Student: The target is a SAM domain-containing protein from Clupeocephala, with this sequence: MLVLRPGEAFTVYHTSPTLSSLSKPVVLWTQQDVCKWLKKHCPHNYLTYVEAFSHHAITGRALLRLNGEKLERMGIVQETLRQEVLQQVLQLQVREEVRNLQLLSRSE

The starting binder is a nanobody: QLQLVESGGGLVQPGGSLRLSCAASGFTFSDYIMAWVRQPHGKGLEYIATIAQGGNIKYYSDSVKGRFTISRDNAKNTLYLQMNSLKPEDTAMYYCARLSRIEDGFKLYKGQGTQVTVSS

Structure prediction before any mutation:
């Protein structure tokens, strides 16, 4: 059972026994994992996105830090295309946070 | 320096409502995904709800879905939790939380908490 004092921070590591039985954290995703995710969530414009993401070697670590400005610098300059993939990126980031928080509940 | 200050807790009867607030300072609030977690006495932390930076993406645990609403006001650096149809099992210390990723995991930052007690 994890008990935090007021104002404290604590660290949960991906290698803890509680975390090792779960699906692969996004932070550990390879470029291939990112491409599979793109194909699943953005199939209509997949070839455009995978070209930009592969050119910039986007792994899960990079995916978790992407925003609209970074996507534009990667060459996704059409607003509608950029907003499509950005919404999927933001949803992924939020779901990863939810998964991390649920792991805290299971660590007891 | 990072601070999260929860308020709005109290004693309510079953079926009642409360609105929790969390004042954030020491970081750019609008850049972060925020969450509510709770800790019943003598138990571990339980995930409640999460909200995206812009407030447009929300997730809830099954235990509170349909009864609780998470929201944020980025102009006021404030996170909210509207709790309706409260049950005795909702009794807990409620914390406003922010996660930060690290190389091998994550760190959780939370405030001091606000007590919610649901009892007849």
């Amino acid at each position: 059972m994890l008990v935090l004092r007021p104002g404290e921070a604590f660290t949960v590591y991906h290698t803890s026994p509680t975390l090792s039985s779960l699906s692969k954290p996004v932070v550990l995703w390879t470029q291939q994992d990112v491409c599979k995710w793109l194909k699943k969530h953005c199939p209509h414009n997949y070839l455009t996105y995978v070209e930009a993401f592969s050119h910039h070697a986007i792994t899960g670590r990079a995916l978790l830090r992407l925003n609209g400005e970074k996507l534009e610098r990667m060459g996704i300059v059409q607003e509608t295309l950029r907003q499509e993939v950005l919404q999927q990126v933001l949803q992924l980031q939020v779901r990863e946070e939810v998964r991390n928080l649920q792991l805290l509940s299971r660590s007891e | 320096q990072l601070q999260l200050v929860e308020s709005g807790g109290g004693l309510v009867q079953p079926g009642g409502s409360l609105r929790l607030s969390c004042a954030a300072s020491g970081f750019t609030f609008s850049d972060y995904i925020m969450a509510w977690v709770r800790q019943p006495h003598g138990k571990g932390l339980e995930y409640i709800a999460t909200i995206a930076q812009g407030g447009n993406i929300k997730y809830y645990s099954d235990s509170v879905k349909g009864r609780f609403t998470i929201s944020r006001d980025n102009a006021k650096n404030t996170l909210y939790l509207q709790m309706n149809s409260l049950k005795p099992e909702d009794t807990a210390m409620y914390y406003c939380a922010r996660l930060s990723r690290i190389e091998d995991g994550f760190k959780l930052y939370k405030g001091q908490g606000t007590q919610v007690t649901v009892s007849s």

Where do they meet?

Tutor: The nanobody's first two binding loops, CDR1 and CDR2, and nearby framework cover a target helix carrying Leu90, Val94, Glu97 and Val98. Its third loop, CDR3, also touches that helix and pairs with the target strand around Phe10 and Val12. Numbering runs sequentially along each chain, without an antibody scheme. All structures and binding effects here are computed predictions, not laboratory measurements.

Student: What does the binder swap I57P do, in CDR2?

Tutor: It is predicted to diminish binding. Ile57 rests against target Leu90, Gln91 and Val94, while the proline variant cannot be placed reliably. Proline may remove that hydrophobic cover or distort the loop.

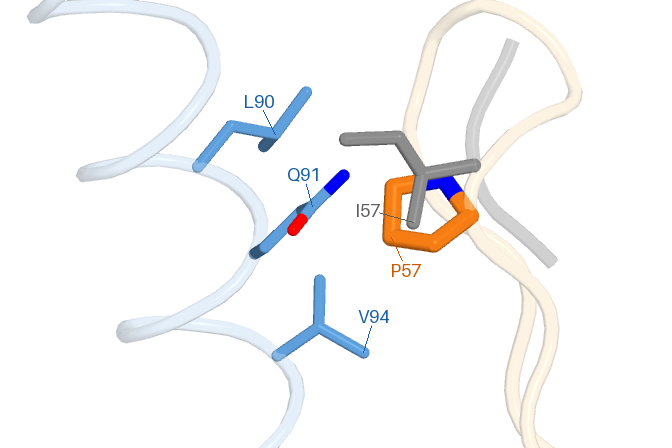
I57P, with the old side chain gray, the new one orange, and target Leu90, Gln91 and Val94 blue. Only one of the repeated predictions is pictured each time, with dashes for its possible hydrogen bonds; only those that persist from model to model count as bonds in the text.

Student: And L99R, at the base of CDR3?

Tutor: It ranks about level with the start, which remains the incumbent, our best design so far. Arg99 forms a salt bridge to target Glu97 but gives up leucine's contact with target Leu101. Binder Arg101 loses its own bridge to that glutamate, so one charge pair seems to replace another.

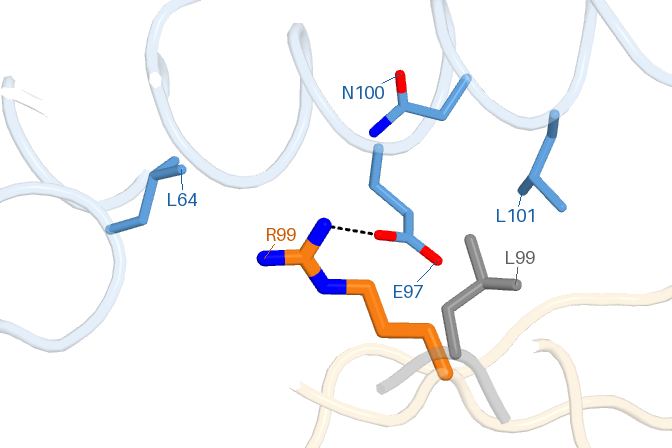
L99R beside target Leu64, Glu97, Asn100 and Leu101.

Student: What about D104G, further along CDR3?

Tutor: Predicted affinity is essentially unchanged, so Asp104 stays. Glycine loses the packing against target Tyr13 but keeps the backbone hydrogen bond to target His14, which needs no side chain.

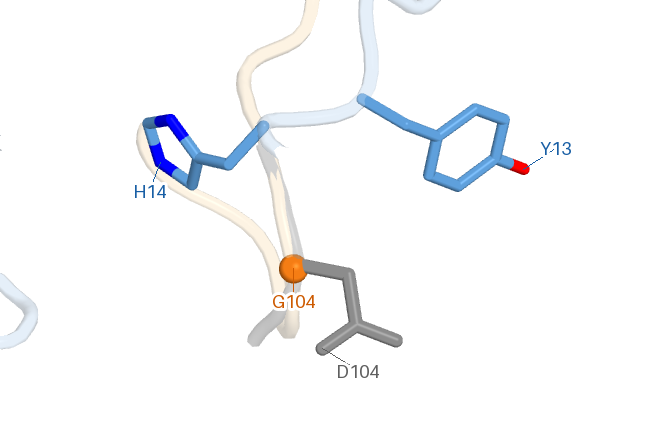
D104G with target Tyr13 and His14.

Student: How does Y59H fare, just after CDR2?

Tutor: It scores above the start and becomes the incumbent. Tyr59 touches target Val94, Arg95 and Val98, whereas the smaller histidine touches only Val98. Elsewhere, binder Phe106 gains contact with target His14, and hydrogen bonds to target Leu2 and Leu4 disappear. These contacts don't readily explain the gain.

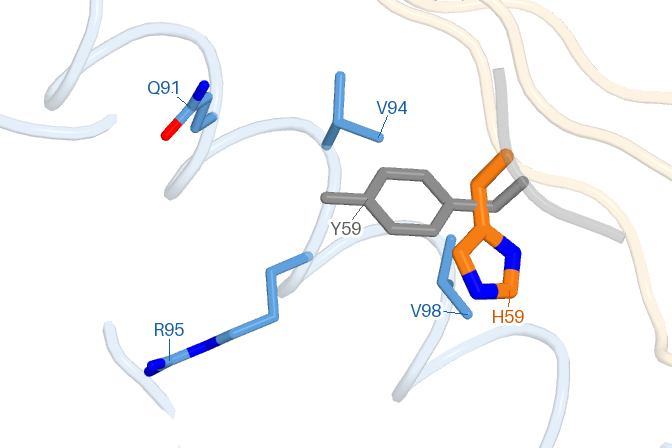
Y59H near target Gln91, Val94, Arg95 and Val98.

Student: With His59 in place, what does I57T do?

Tutor: The modelled interaction gets much weaker, and no dependable binding arrangement emerges. Threonine is branched like isoleucine but smaller and polar, so it probably covers target Leu90 and Val94 poorly.

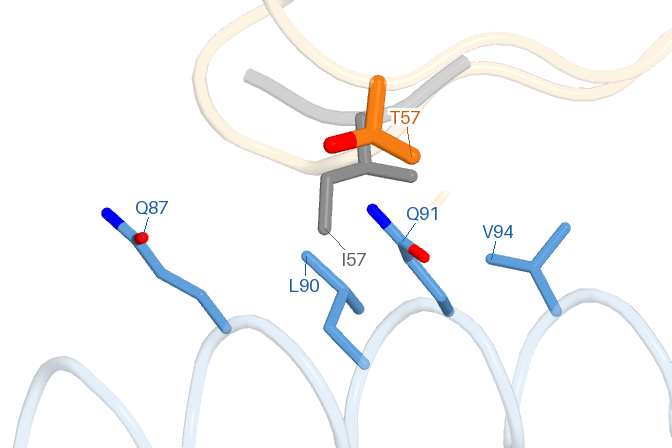
I57T alongside target Gln87, Leu90, Gln91 and Val94.

Student: And an aromatic ring at CDR3's base, L99F?

Tutor: That ranks worse. Phenylalanine meets target Glu97, Asn100 and Leu101, just as leucine does in the incumbent, so the added bulk finds no new partner. Contacts elsewhere shift both ways, leaving the cause unclear.

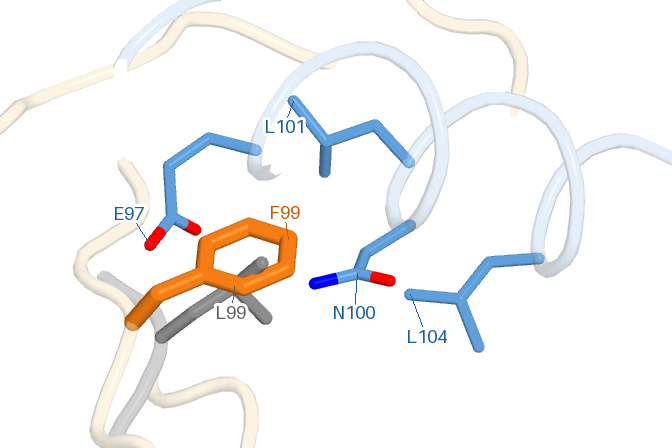
L99F with target Glu97, Asn100, Leu101 and Leu104.

Student: What happens with A52T, in CDR2?

Tutor: Predicted affinity decreases sharply. Ala52 only grazes target Val94, and the threonine variant has no trustworthy placement. Perhaps there is too little room here for a branched side chain.

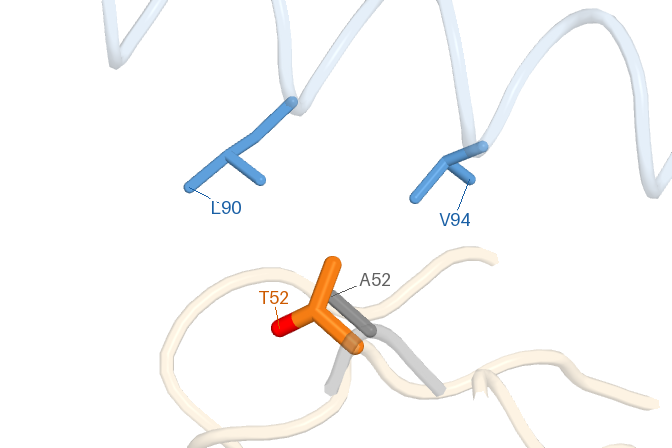
A52T near target Leu90 and Val94.

Student: How about I33L, in CDR1?

Tutor: It scores below the incumbent. Both isomers lie against target Gln93, Val94 and Glu97, but binder Thr50 loses contact with target Val98. Moving the branch point may disturb neighboring packing.

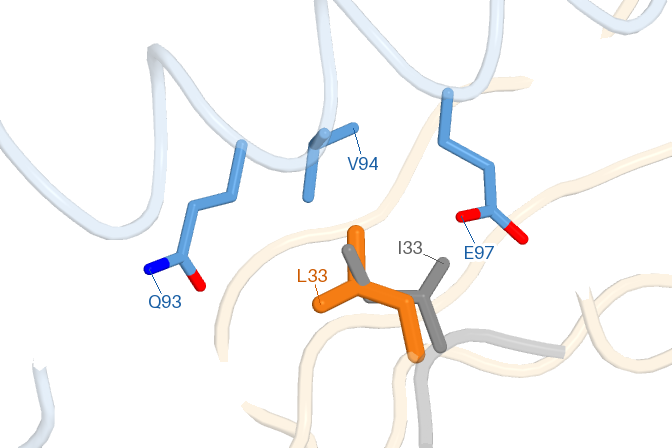
I33L beside target Gln93, Val94 and Glu97.

Student: What does I57F give?

Tutor: A weaker modelled interaction. The ring keeps target Leu90 and Gln91 but trades hydrophobic Val94 for polar Gln87, plausibly a poorer partner. Among other shifts, binder Leu45 loses its backbone hydrogen bond to target Ser105.

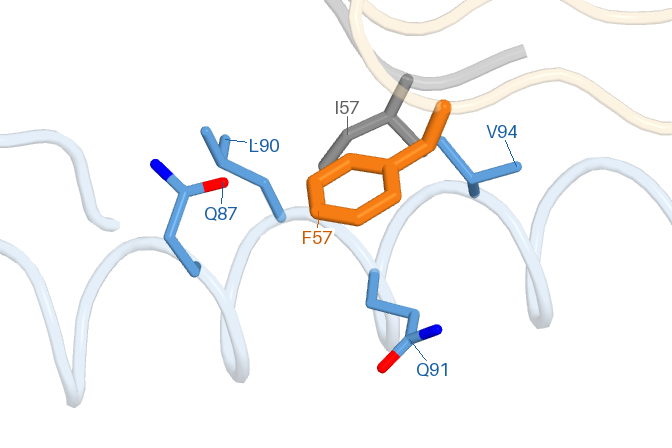
I57F with target Gln87, Leu90, Gln91 and Val94.

Student: And R101F, in CDR3?

Tutor: It is predicted to boost binding greatly, making Y59H+R101F the incumbent. In the previous incumbent, Arg101 packs only against target Leu64. Phenylalanine keeps that contact and adds target Gln93, Glu96 and Glu97; even polar side chains have carbon stretches a ring can lie on. Binder Ser100 also gains a backbone hydrogen bond to target Glu97, and binder Glu103 a salt bridge to target Arg61, suggesting that the whole loop seats better.

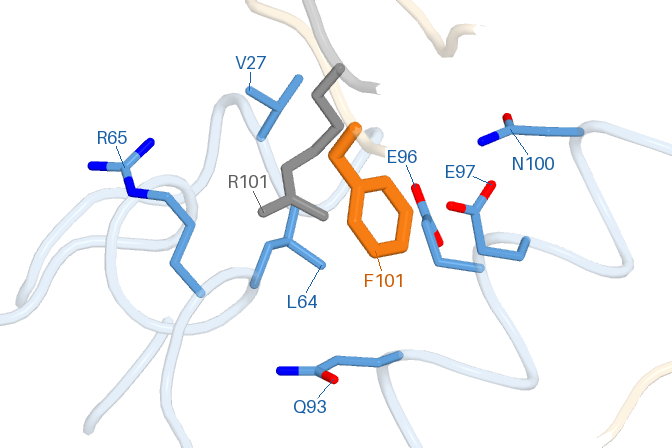
R101F among target Val27, Leu64, Arg65, Gln93, Glu96, Glu97 and Asn100.

Student: What about F106I, later in that loop?

Tutor: It ranks far worse. The backbone pairing with target Val12 survives, as does packing against target Val12 and Asn100, but isoleucine touches target Leu101 instead of Leu104. Binder Leu45 and Ser100 also lose their backbone hydrogen bonds. The broad ring probably spans the target's strand and helix better.

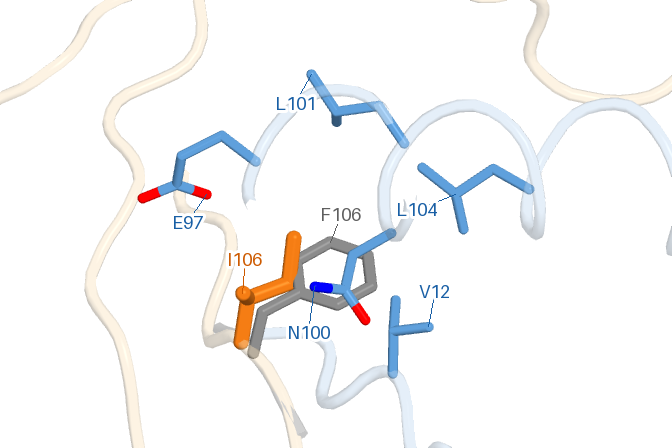
F106I with target Val12, Glu97, Asn100, Leu101 and Leu104.

Student: How does I57F behave with Phe101 present?

Tutor: It scores about even with the incumbent, and Ile57 stays. The ring again exchanges target Val94 for Gln87, and binder Leu45 again loses its hydrogen bond. A swap's cost apparently depends on the rest of the interface.

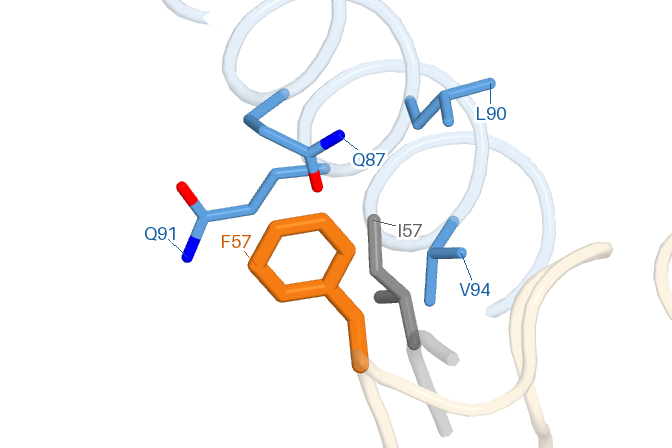
I57F in the Phe101 background, with target Gln87, Leu90, Gln91 and Val94.

Student: And T50F, where CDR2 begins?

Tutor: This is predicted to diminish binding severely. Thr50 sits against target Val98, and with phenylalanine the complex becomes uncertain. A large ring likely crowds the helix.

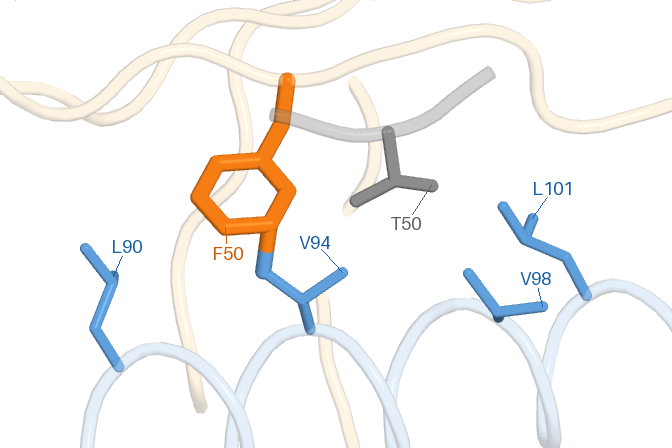
T50F near target Leu90, Val94, Val98 and Leu101.

Student: What does E103M do, in mid-CDR3?

Tutor: It scores far below the incumbent. Glutamate's salt bridge to target Arg61 vanishes, and neutral methionine merely brushes target Val27, Leu28 and Arg61. Binder Ser100 loses its hydrogen bond too, so the charge pair may help position the loop.

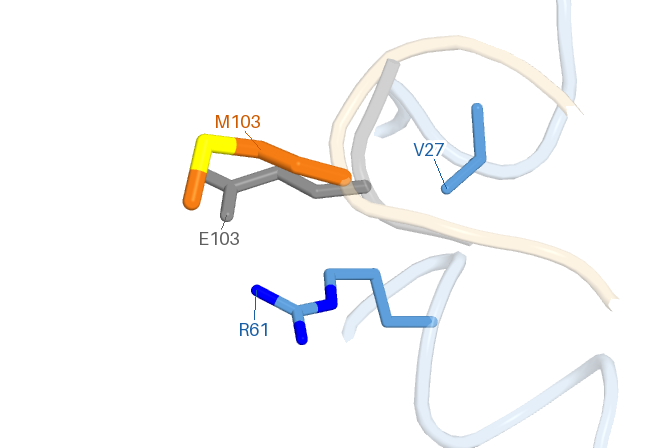
E103M with target Val27 and Arg61.

Student: And next door, D104V?

Tutor: Predicted affinity decreases. Valine keeps aspartate's contacts with target Tyr13 and His14, but binder Ser100, Phe101 and Ile102 lose contacts, despite gains elsewhere. Branching close to the backbone may reshape the loop.

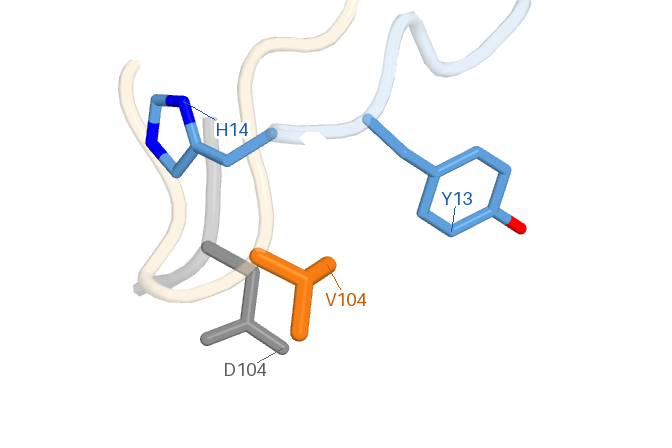
D104V beside target Tyr13 and His14.

Student: What about D104Y?

Tutor: The modelled interaction holds roughly steady, and the swap is not kept. Like glycine, tyrosine drops the packing with target Tyr13 and retains the backbone bond to target His14. Neither size nor charge seems decisive here.

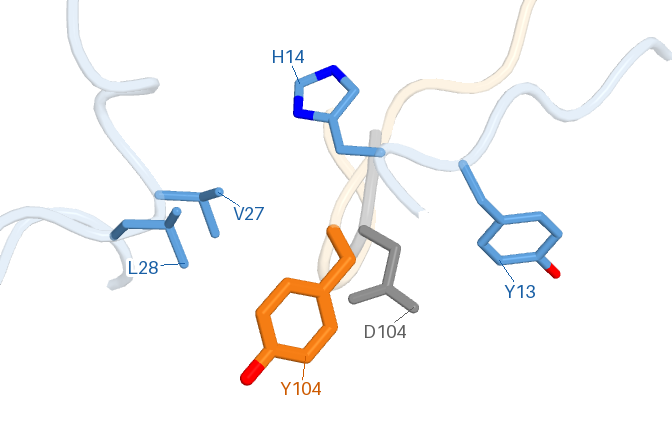
D104Y with target Tyr13, His14, Val27 and Leu28.

Student: How does F101N compare?

Tutor: It ranks worse. Small, polar asparagine only skims target Glu97, giving up the ring's packing. Binder Ser100's hydrogen bond and Glu103's salt bridge go too, consistent with the ring supporting its neighbors.

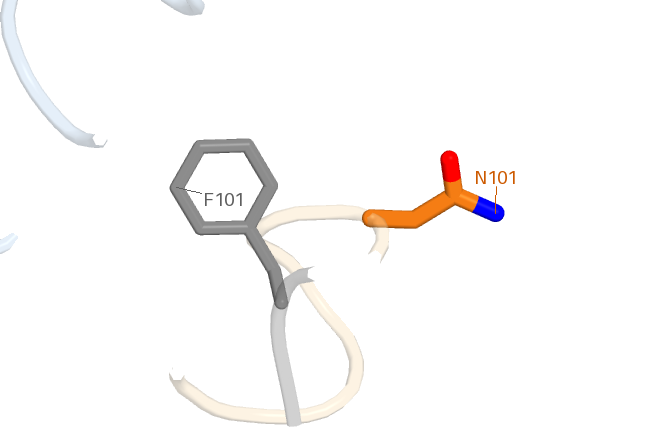
F101N, with the old binder laid onto the new pose and no target residue drawn.

Student: And F101P?

Tutor: The modelled interaction gets weaker. Proline leaves the ring's patch and scarcely reaches target Val27, and the same hydrogen bond and salt bridge disappear. Rigidity apparently cannot substitute for a broad packing surface.

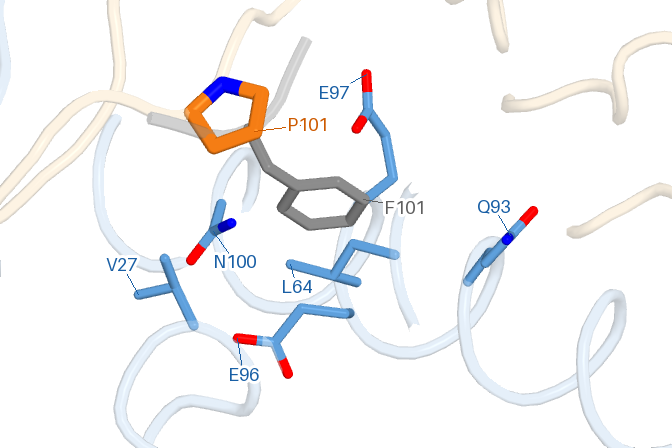
F101P with target Val27, Leu64, Gln93, Glu96, Glu97 and Asn100.

Student: Which design is best overall?

Tutor: Y59H+R101F, which ranks far better than the start and has a confidently predicted interface: QLQLVESGGGLVQPGGSLRLSCAASGFTFSDYIMAWVRQPHGKGLEYIATIAQGGNIKHYSDSVKGRFTISRDNAKNTLYLQMNSLKPEDTAMYYCARLSFIEDGFKLYKGQGTQVTVSS

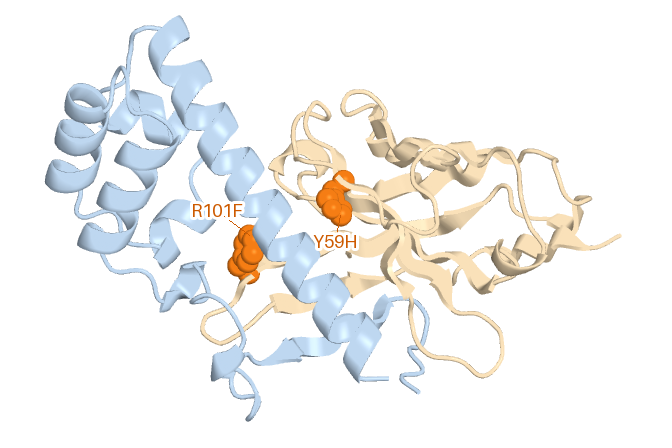
The whole complex, target pale blue and binder pale orange, with the Y59H+R101F side chains as orange spheres.

Student: So what does this target want from a binder?

Tutor: The predictions favor a CDR3 with aromatic Phe101 against target Leu64 and the helix around Glu97, acidic Glu103 facing target Arg61, and Phe106 spanning target Val12 and Leu104. Backbone bonds from binder positions 104, 106 and 108 run along the target strand.

Over the helix, they favor binder Ile33, Ile57 and Leu99 for hydrophobic packing, small residues at 50 and 52, and histidine over tyrosine at 59. They disfavor added bulk at 50 or 52, leucine at 33, proline or threonine at 57, phenylalanine at 99, valine at the otherwise tolerant 104, and losing the rings at 101 and 106 or the charge at 103.